# Substitutions in a nanobody against human CPXM1

The binder covers a patch of loops on human probable carboxypeptidase X1 (CPXM1), where aromatic and aliphatic side chains lie among charged groups and exposed backbone. It is a nanobody of 119 residues, and all three of its binding loops, CDR1 to CDR3, reach this surface. Every structure and binding outcome here is computed, not measured.

Target sequence: TGCPPLGLESLRVSDSRLEASSSQSFGLGPHRGRLNIQSGLEDGDLYDGAWCAEEQDADPWFQVDAGHPTRFSGVITQGRNSVWRYDWVTSYKVQFSNDSRTWWGSRNHSSGMDAVFPANSDPETPVLNLLPEPQVARFIRLLPQTWLQGGAPCLRAEILAC

Starting nanobody: EVQLLESGGGEVQPGGSLRLSCAASGFTFRHEAISWYRQAPGKQREWVSQIFTGGRTKYAESVKGRFTISRDNAKNTLYLQMSSLRAEDTAVYYCARHYFPLGYDFDYWGQGTLVTVKP

In silico complex, binder last:
């Protein structure tokens, strides 16, 4: 593919371009959903190492606004980096939009259904998923489908895009 | 339902030792930071020690060098090994699960176990 990181890890994508359906707190907000972000180490630190949706959120999503039409080719995810509590998403779907109102999904060619991507099994190991077909859109959403039993949907991410 | 059950308290002479246990259930123990707190009669509850998800430990200055926190993830049990006990260590001891998401005090607390160090 050759597509580089969009810039969640590097901060090229500003916090204002990251949104989510819900967050457990400000310290677990979408601005923390950046690949390789680390939790604070002290009791008074207000920031943890992931975005985490609220436990009661029935339809969690994490959204990135690329700011312009962009060819999305892949997603890298990590679990929650935390001294307090480990959590991680174990599978997710991906959706795209040009206006943040009308959405279409990445499809599994074999079934014709929305593709479900295997995600993480520990707090740190990054997992790459290439999209079955690159999509041109302005917005991309990750929609956690399953996560650590007894936990919450938490992730850090990077997007591959041209 | 989250439950925390402390045990191991009792009377001890100054300089003595006790080992407190805290049995946990209703959550994935190995994935969470857990702490010990204590409350002496007429005083506010104070933090004693904590053990983090990666195994790092911290201690209040008043107990450093005398108390050791540990955990056995296979038994879902937190321990506090107390040695060189002093009269000021007399208190009800509680284990507590830290509040998600900020890691501050929060609250699944046990009923506590009384430690009395004779004067």
């Amino acid at each position: 593919t050759g597509c580089p990181p969009l810039g969640l890890e590097s901060l090229r994508v500003s916090d204002s371009r990251l949104e989510a359906s819900s967050s457990q707190s400000f310290g677990l907000g979408p601005h923390r959903g950046r690949l390789n972000i680390q939790s604070g180490l002290e009791d008074g630190d207000l920031y943890d190492g992931a975005w985490c949706a609220e436990e009661q959120d029935a339809d969690p999503w994490f959204q990135v606004d690329a700011g312009h039409p962009t060819r999305f080719s892949g997603v890298i995810t990590q679990g929650r980096n935390s001294v307090w509590r480990y959590d991680w998403v174990t599978s997710y779907k991906v959706q795209f939009s040009n206006d943040s109102r009308t959405w279409w999904g990445s499809r599994n060619h074999s079934s014709g259904m929305d593709a479900v991507f295997p995600a993480n099994s520990d707090p740190e190991t990054p997992v790459l998923n290439l999209l079955p077909e690159p999509q041109v859109a302005r917005f991309i959403r990750l929609l956690p489908q399953t996560w650590l039993q007894g936990g919450a949907p938490c992730l850090r991410a990077e997007i591959l895009a041209c | 339902e989250v439950q925390l059950l402390e045990s191991g308290g009792g009377e001890v002479q100054p300089g003595g030792s006790l080992r407190l246990s805290c049995a946990a259930s209703g959550f994935t123990f190995r994935h969470e930071a857990i702490s010990w707190y204590r409350q002496a009669p007429g005083k506010q509850r104070e933090w004693v020690s904590q053990i983090f998800t990666g195994g790092r430990t911290k201690y209040a200055e008043s107990v450093k060098g005398r108390f050791t926190i540990s955990r056995d993830n296979a038994k879902n049990t937190l321990y506090l090994q107390m040695s060189s006990l002093r009269a000021e260590d007399t208190a009800v001891y509680y284990c507590a699960r830290h509040y998600f998401p900020l890691g501050y005090d929060f609250d699944y607390w046990g009923q506590g176990t009384l430690v009395t160090v004779k004067p």

Numbering is sequential along each chain and follows no antibody scheme. In the starting model, binder H31, A33 and T53 form backbone hydrogen bonds with target Y86, W84 and V83, respectively. Binder E32 pairs with target R85 on that same loop, while binder K58 pairs with the acidic target residues E42 and D43. The starting design is the first running best.

Trial 1. Q50->I replaces a CDR2 glutamine that only grazes target D43 and W84. My read on the prediction is probably no real difference in affinity, so Q50 stays. The isoleucine rests against W84, but the pose shifts and binder K58 loses its salt bridge to target E42. The added nonpolar contact may simply be offset elsewhere.

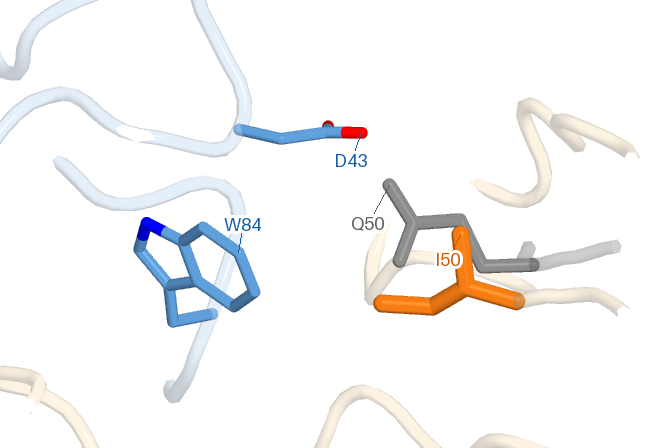
Q50->I beside target D43 and W84, with the old side chain gray, the new one orange and target residues blue. Each close-up shows one of several predicted models, with close polar atoms joined by dashes; the description keeps to bonds found in a majority of the models.

Trial 2. Q50->K puts a positive charge in place of the same glutamine, at the edge of target D43 and W84. The computed binding call is no change, and the substitution is set aside. Lysine forms a salt bridge with D43, while the binder loses its K58 bridge to target E42 and its L102 contact with target L46. A complementary charge alone seems insufficient here.

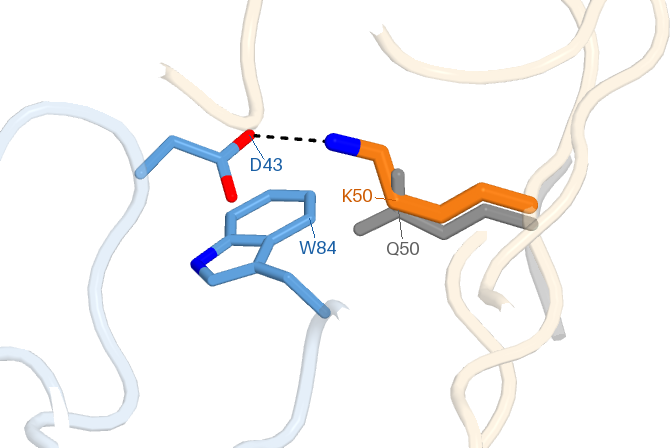
Q50->K with target D43 and W84.

Trial 3. Q50->L tries a second nonpolar shape where glutamine brushes target D43 and W84. This variant is predicted to bind about the same, leaving the running best in place. Like isoleucine, leucine lies against W84 in a shifted pose, and it offers nothing to the charge on D43.

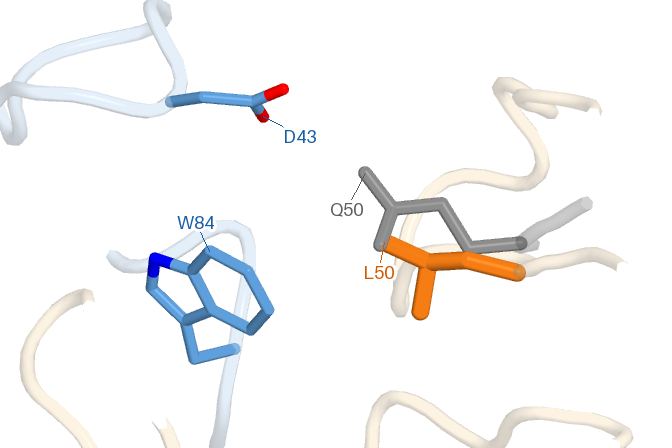
Q50->L with target D43 and W84.

Trial 4. Q50->R exchanges the glutamine, with its faint contacts to target D43 and W84, for arginine. Predicted binding after this substitution is improved, and R50 enters the running best. Arginine both forms a salt bridge with D43 and lies against W84. Its flat, charged guanidinium group suits a site between an acid and an aromatic ring, and doing both jobs probably separates it from lysine, leucine and isoleucine, which each do one.

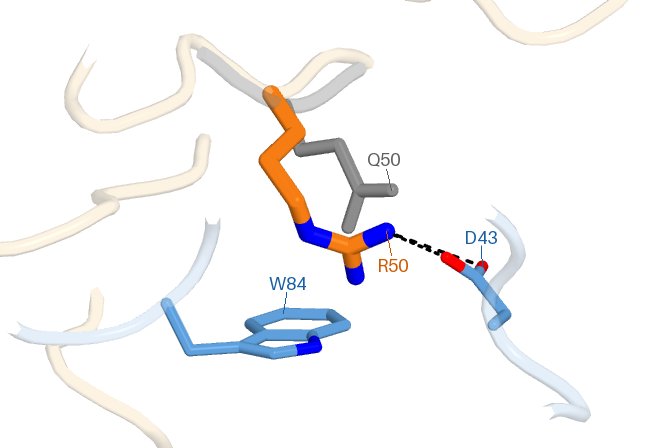
Q50->R with target D43 and W84.

Trial 5. A33->V enlarges a CDR1 alanine that sits against target W84 and shares a backbone hydrogen bond with it. Here's what the substitution does to this binder: it sharply lowers predicted affinity, so A33 stays. The model no longer settles on a reliable arrangement of the complex, leaving no new contacts to inspect. Valine's two extra methyl groups probably do not fit where the backbones approach so closely.

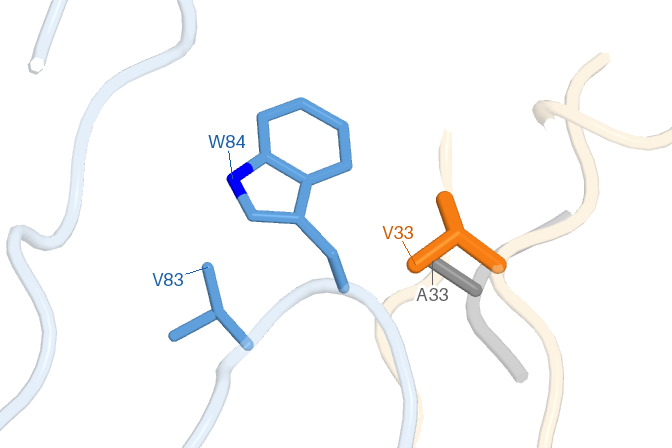
A33->V with target V83 and W84.

Trial 6. T53->W + Y99->Q + L102->Q changes one CDR2 and two CDR3 residues. Binder T53 hydrogen-bonds to the backbone of target S82 and V83 and nestles among V83, W84 and Y86. Binder Y99 hydrogen-bonds to target R80 and touches W84 and R85, while binder L102 meets target S25, L46, Y47 and D48. In terms of predicted binding, the trio makes the binder far inferior to the running best, and it is dropped. No trustworthy pose emerges. Tryptophan in threonine's snug site is a plausible cause, but the three effects cannot be separated.

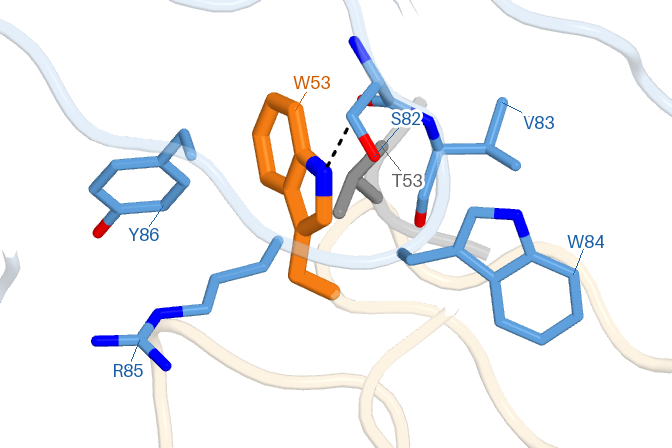
T53->W with target S82, V83, W84, R85 and Y86.

Trial 7. R50->A + F52->I + Y104->S shrinks three binder side chains. R50 engages target D43 and W84, F52 in CDR2 covers target V83 and W84, and Y104 in CDR3 just reaches target Q24. My read on the prediction is probably a loss in affinity, so none is kept. In a shifted pose, A50 and S104 have no stable target partner, I52 retains only V83, and binder E32 loses target R85. Removing two contacts with W84 along with salt bridges could explain the likely decline.

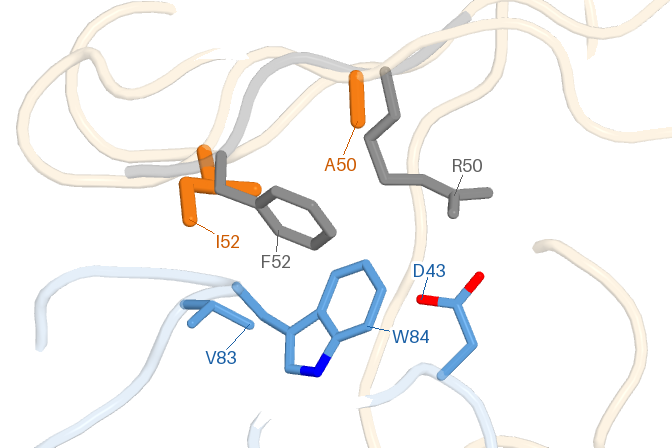
R50->A + F52->I with target D43, V83 and W84.

Trial 8. R50->Y + Y99->Q replaces the arginine that spans target D43 and W84, and the tyrosine that meets target R80, W84 and R85. The computed binding call is a loss, and the running best stands. Y50 touches both of arginine's partners but cannot form a salt bridge. Q99 hydrogen-bonds to target Q24, R80 and R85, a reminder that more hydrogen bonds need not mean a better design. The missing charge pair may be responsible, although neither substitution is tested alone.

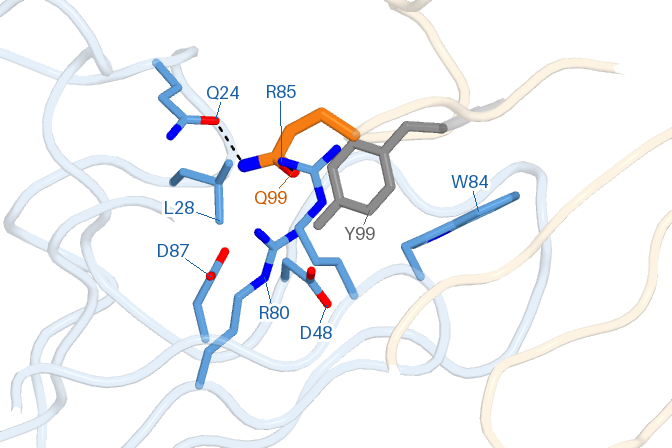
Y99->Q with target Q24, L28, R80, W84 and R85 among its neighbours.

Trial 9. R30->S + E32->Y + F52->Y alters CDR1 and CDR2. Binder R30 has no lasting target contact, E32 pairs with target R85, and F52 lies over target V83 and W84. For this variant, the interface is predicted to bind better, and all three substitutions are carried forward. Y52 keeps the ring contacts and adds a hydrogen bond to target D43. Y32 leans on R85 without a salt bridge, and S30 skims target Y86. Binder R97 also no longer sits near the like charge of R85. The added hydrogen bond and the eased repulsion are both plausible contributors, but no single substitution can take the credit.

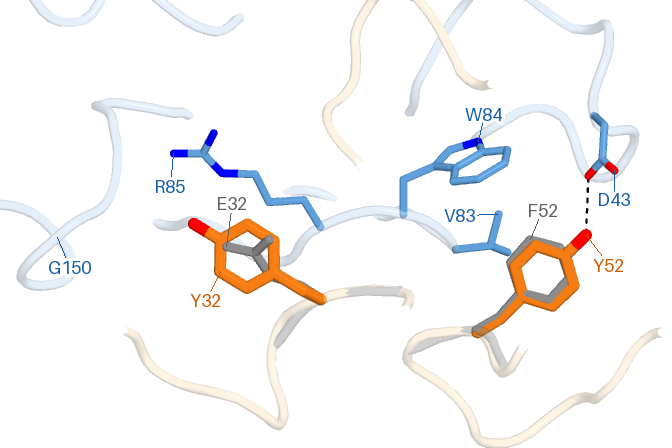
E32->Y + F52->Y with target D43, V83, W84, R85 and G150.

Trial 10. Y99->W enlarges a tyrosine that, in the current running best, only brushes target Q24, E55 and R85. Predicted binding afterward is essentially unchanged, so Y99 stays. Tryptophan presses against E55 and R85, but neighbouring binder F100 trades target D48 and W84 for target Q24 and C52. The loop appears to exchange contacts without a net benefit.

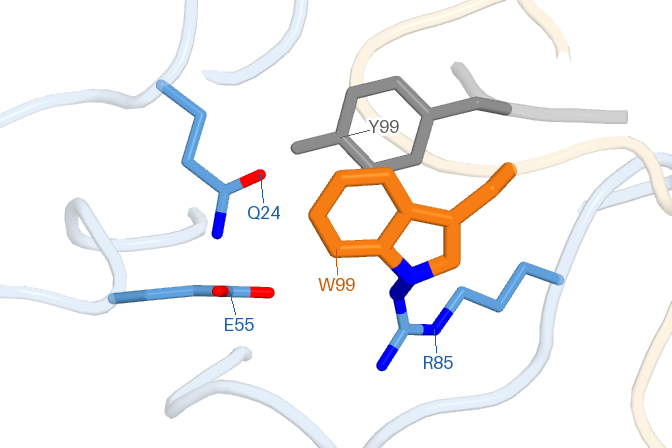
Y99->W with target Q24, E55 and R85.

Trial 11. Y32->D puts a short acid where the CDR1 tyrosine leans on target R85. Here's what it does in the model: it keeps affinity about the same, and Y32 is retained. Aspartate forms a salt bridge with R85, but binder R97 again lies near that positive charge, so attraction and repulsion may roughly cancel. The tie also cautions against crediting the previous gain to tyrosine at position 32.

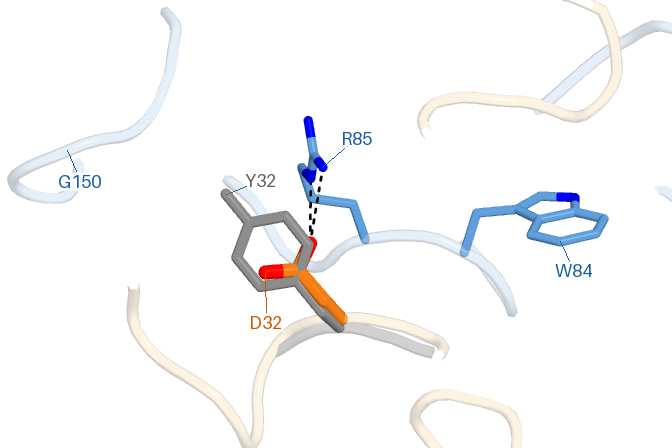
Y32->D with target W84, R85 and G150.

Trial 12. Y99->M swaps the ring that grazes target Q24, E55 and R85 for a flexible nonpolar chain. In terms of predicted binding, it leaves the binder on par with the running best and is not adopted. Methionine makes only glancing contact with E55 and R85, so one loosely engaged residue seems to replace another.

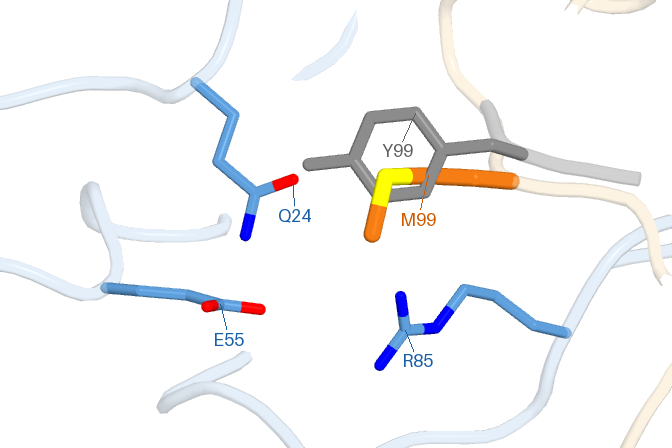
Y99->M with target Q24, E55 and R85.

Trial 13. Y99->E places a negative charge where tyrosine lightly meets target Q24, E55 and R85. My read on the prediction is a gain in affinity, and E99 joins the running best. Glutamate forms a salt bridge with R85, which tyrosine, tryptophan and methionine cannot do. Nearby, binder F100 adds target G27, and binder L102 settles against target D43 and W84. The charge pair probably helps anchor CDR3 in a useful position.

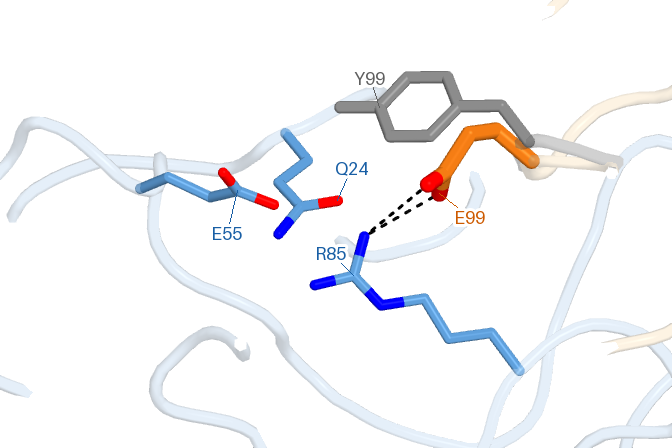
Y99->E with target Q24, E55 and R85.

Trial 14. F100->K replaces a CDR3 ring lodged among target G27, L28, L46, Y47, D48 and W84. The computed binding call is a loss, so F100 stays. Lysine finds no stable partner despite the nearby acid D48, and binder L102 loses target D43 and W84. This largely nonpolar site probably needs a broad hydrophobic face that a slender, charged chain cannot supply.

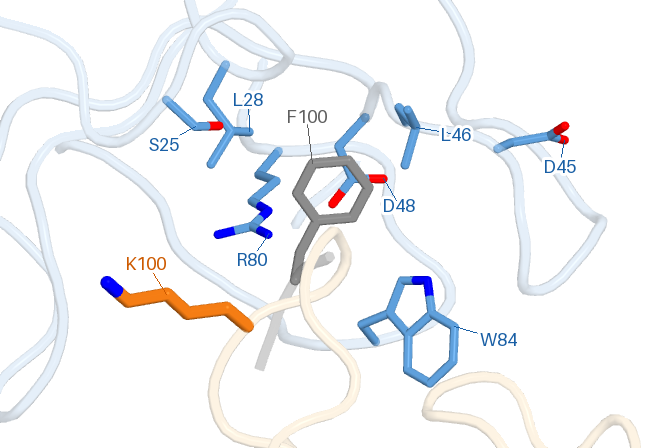
F100->K with target L28, D45, L46, D48 and W84 among its neighbours.

The overall best is the design from trial 13, which carries R30->S + E32->Y + Q50->R + F52->Y + Y99->E. It is predicted to bind far better than the start, and its interface is modelled with confidence.

Final nanobody: EVQLLESGGGEVQPGGSLRLSCAASGFTFSHYAISWYRQAPGKQREWVSRIYTGGRTKYAESVKGRFTISRDNAKNTLYLQMSSLRAEDTAVYYCARHEFPLGYDFDYWGQGTLVTVKP

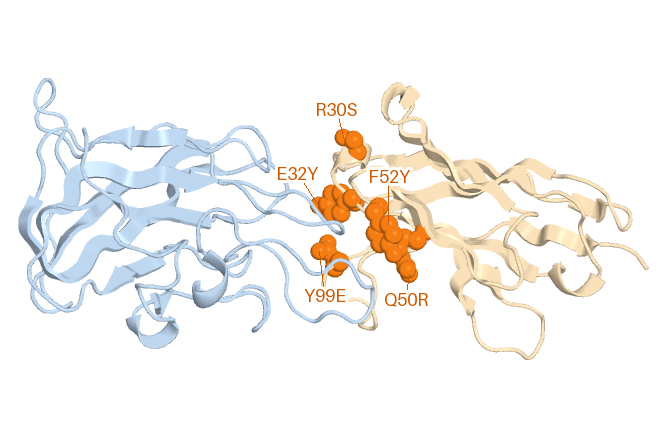
The final complex, with the target pale blue, the binder pale orange and side chains that differ from the start as orange spheres.

The predictions favor a binder that grips the backbone of the target loop from S82 to Y86 and surrounds target W84. Binder H31, A33 and T53 supply that grip. Position 33 is best kept small, and threonine is the cautious choice at 53, although the evidence there comes from a combined change. Around this core, the models prefer arginine at binder position 50, where it engages both target D43 and W84, and glutamate at 99, opposite target R85. They also favor phenylalanine at 100, among the target's nonpolar side chains, and, less certainly, tyrosine at 52, which covers target V83 and W84 while hydrogen-bonding to D43. Binder position 32 accepts either tyrosine or aspartate.

The predictions argue against adding bulk where the backbones meet, stripping side chains away from target W84, or putting lysine in place of binder F100. A new salt bridge or hydrogen bond is not enough in itself, so judge each substitution by what the rest of the interface keeps.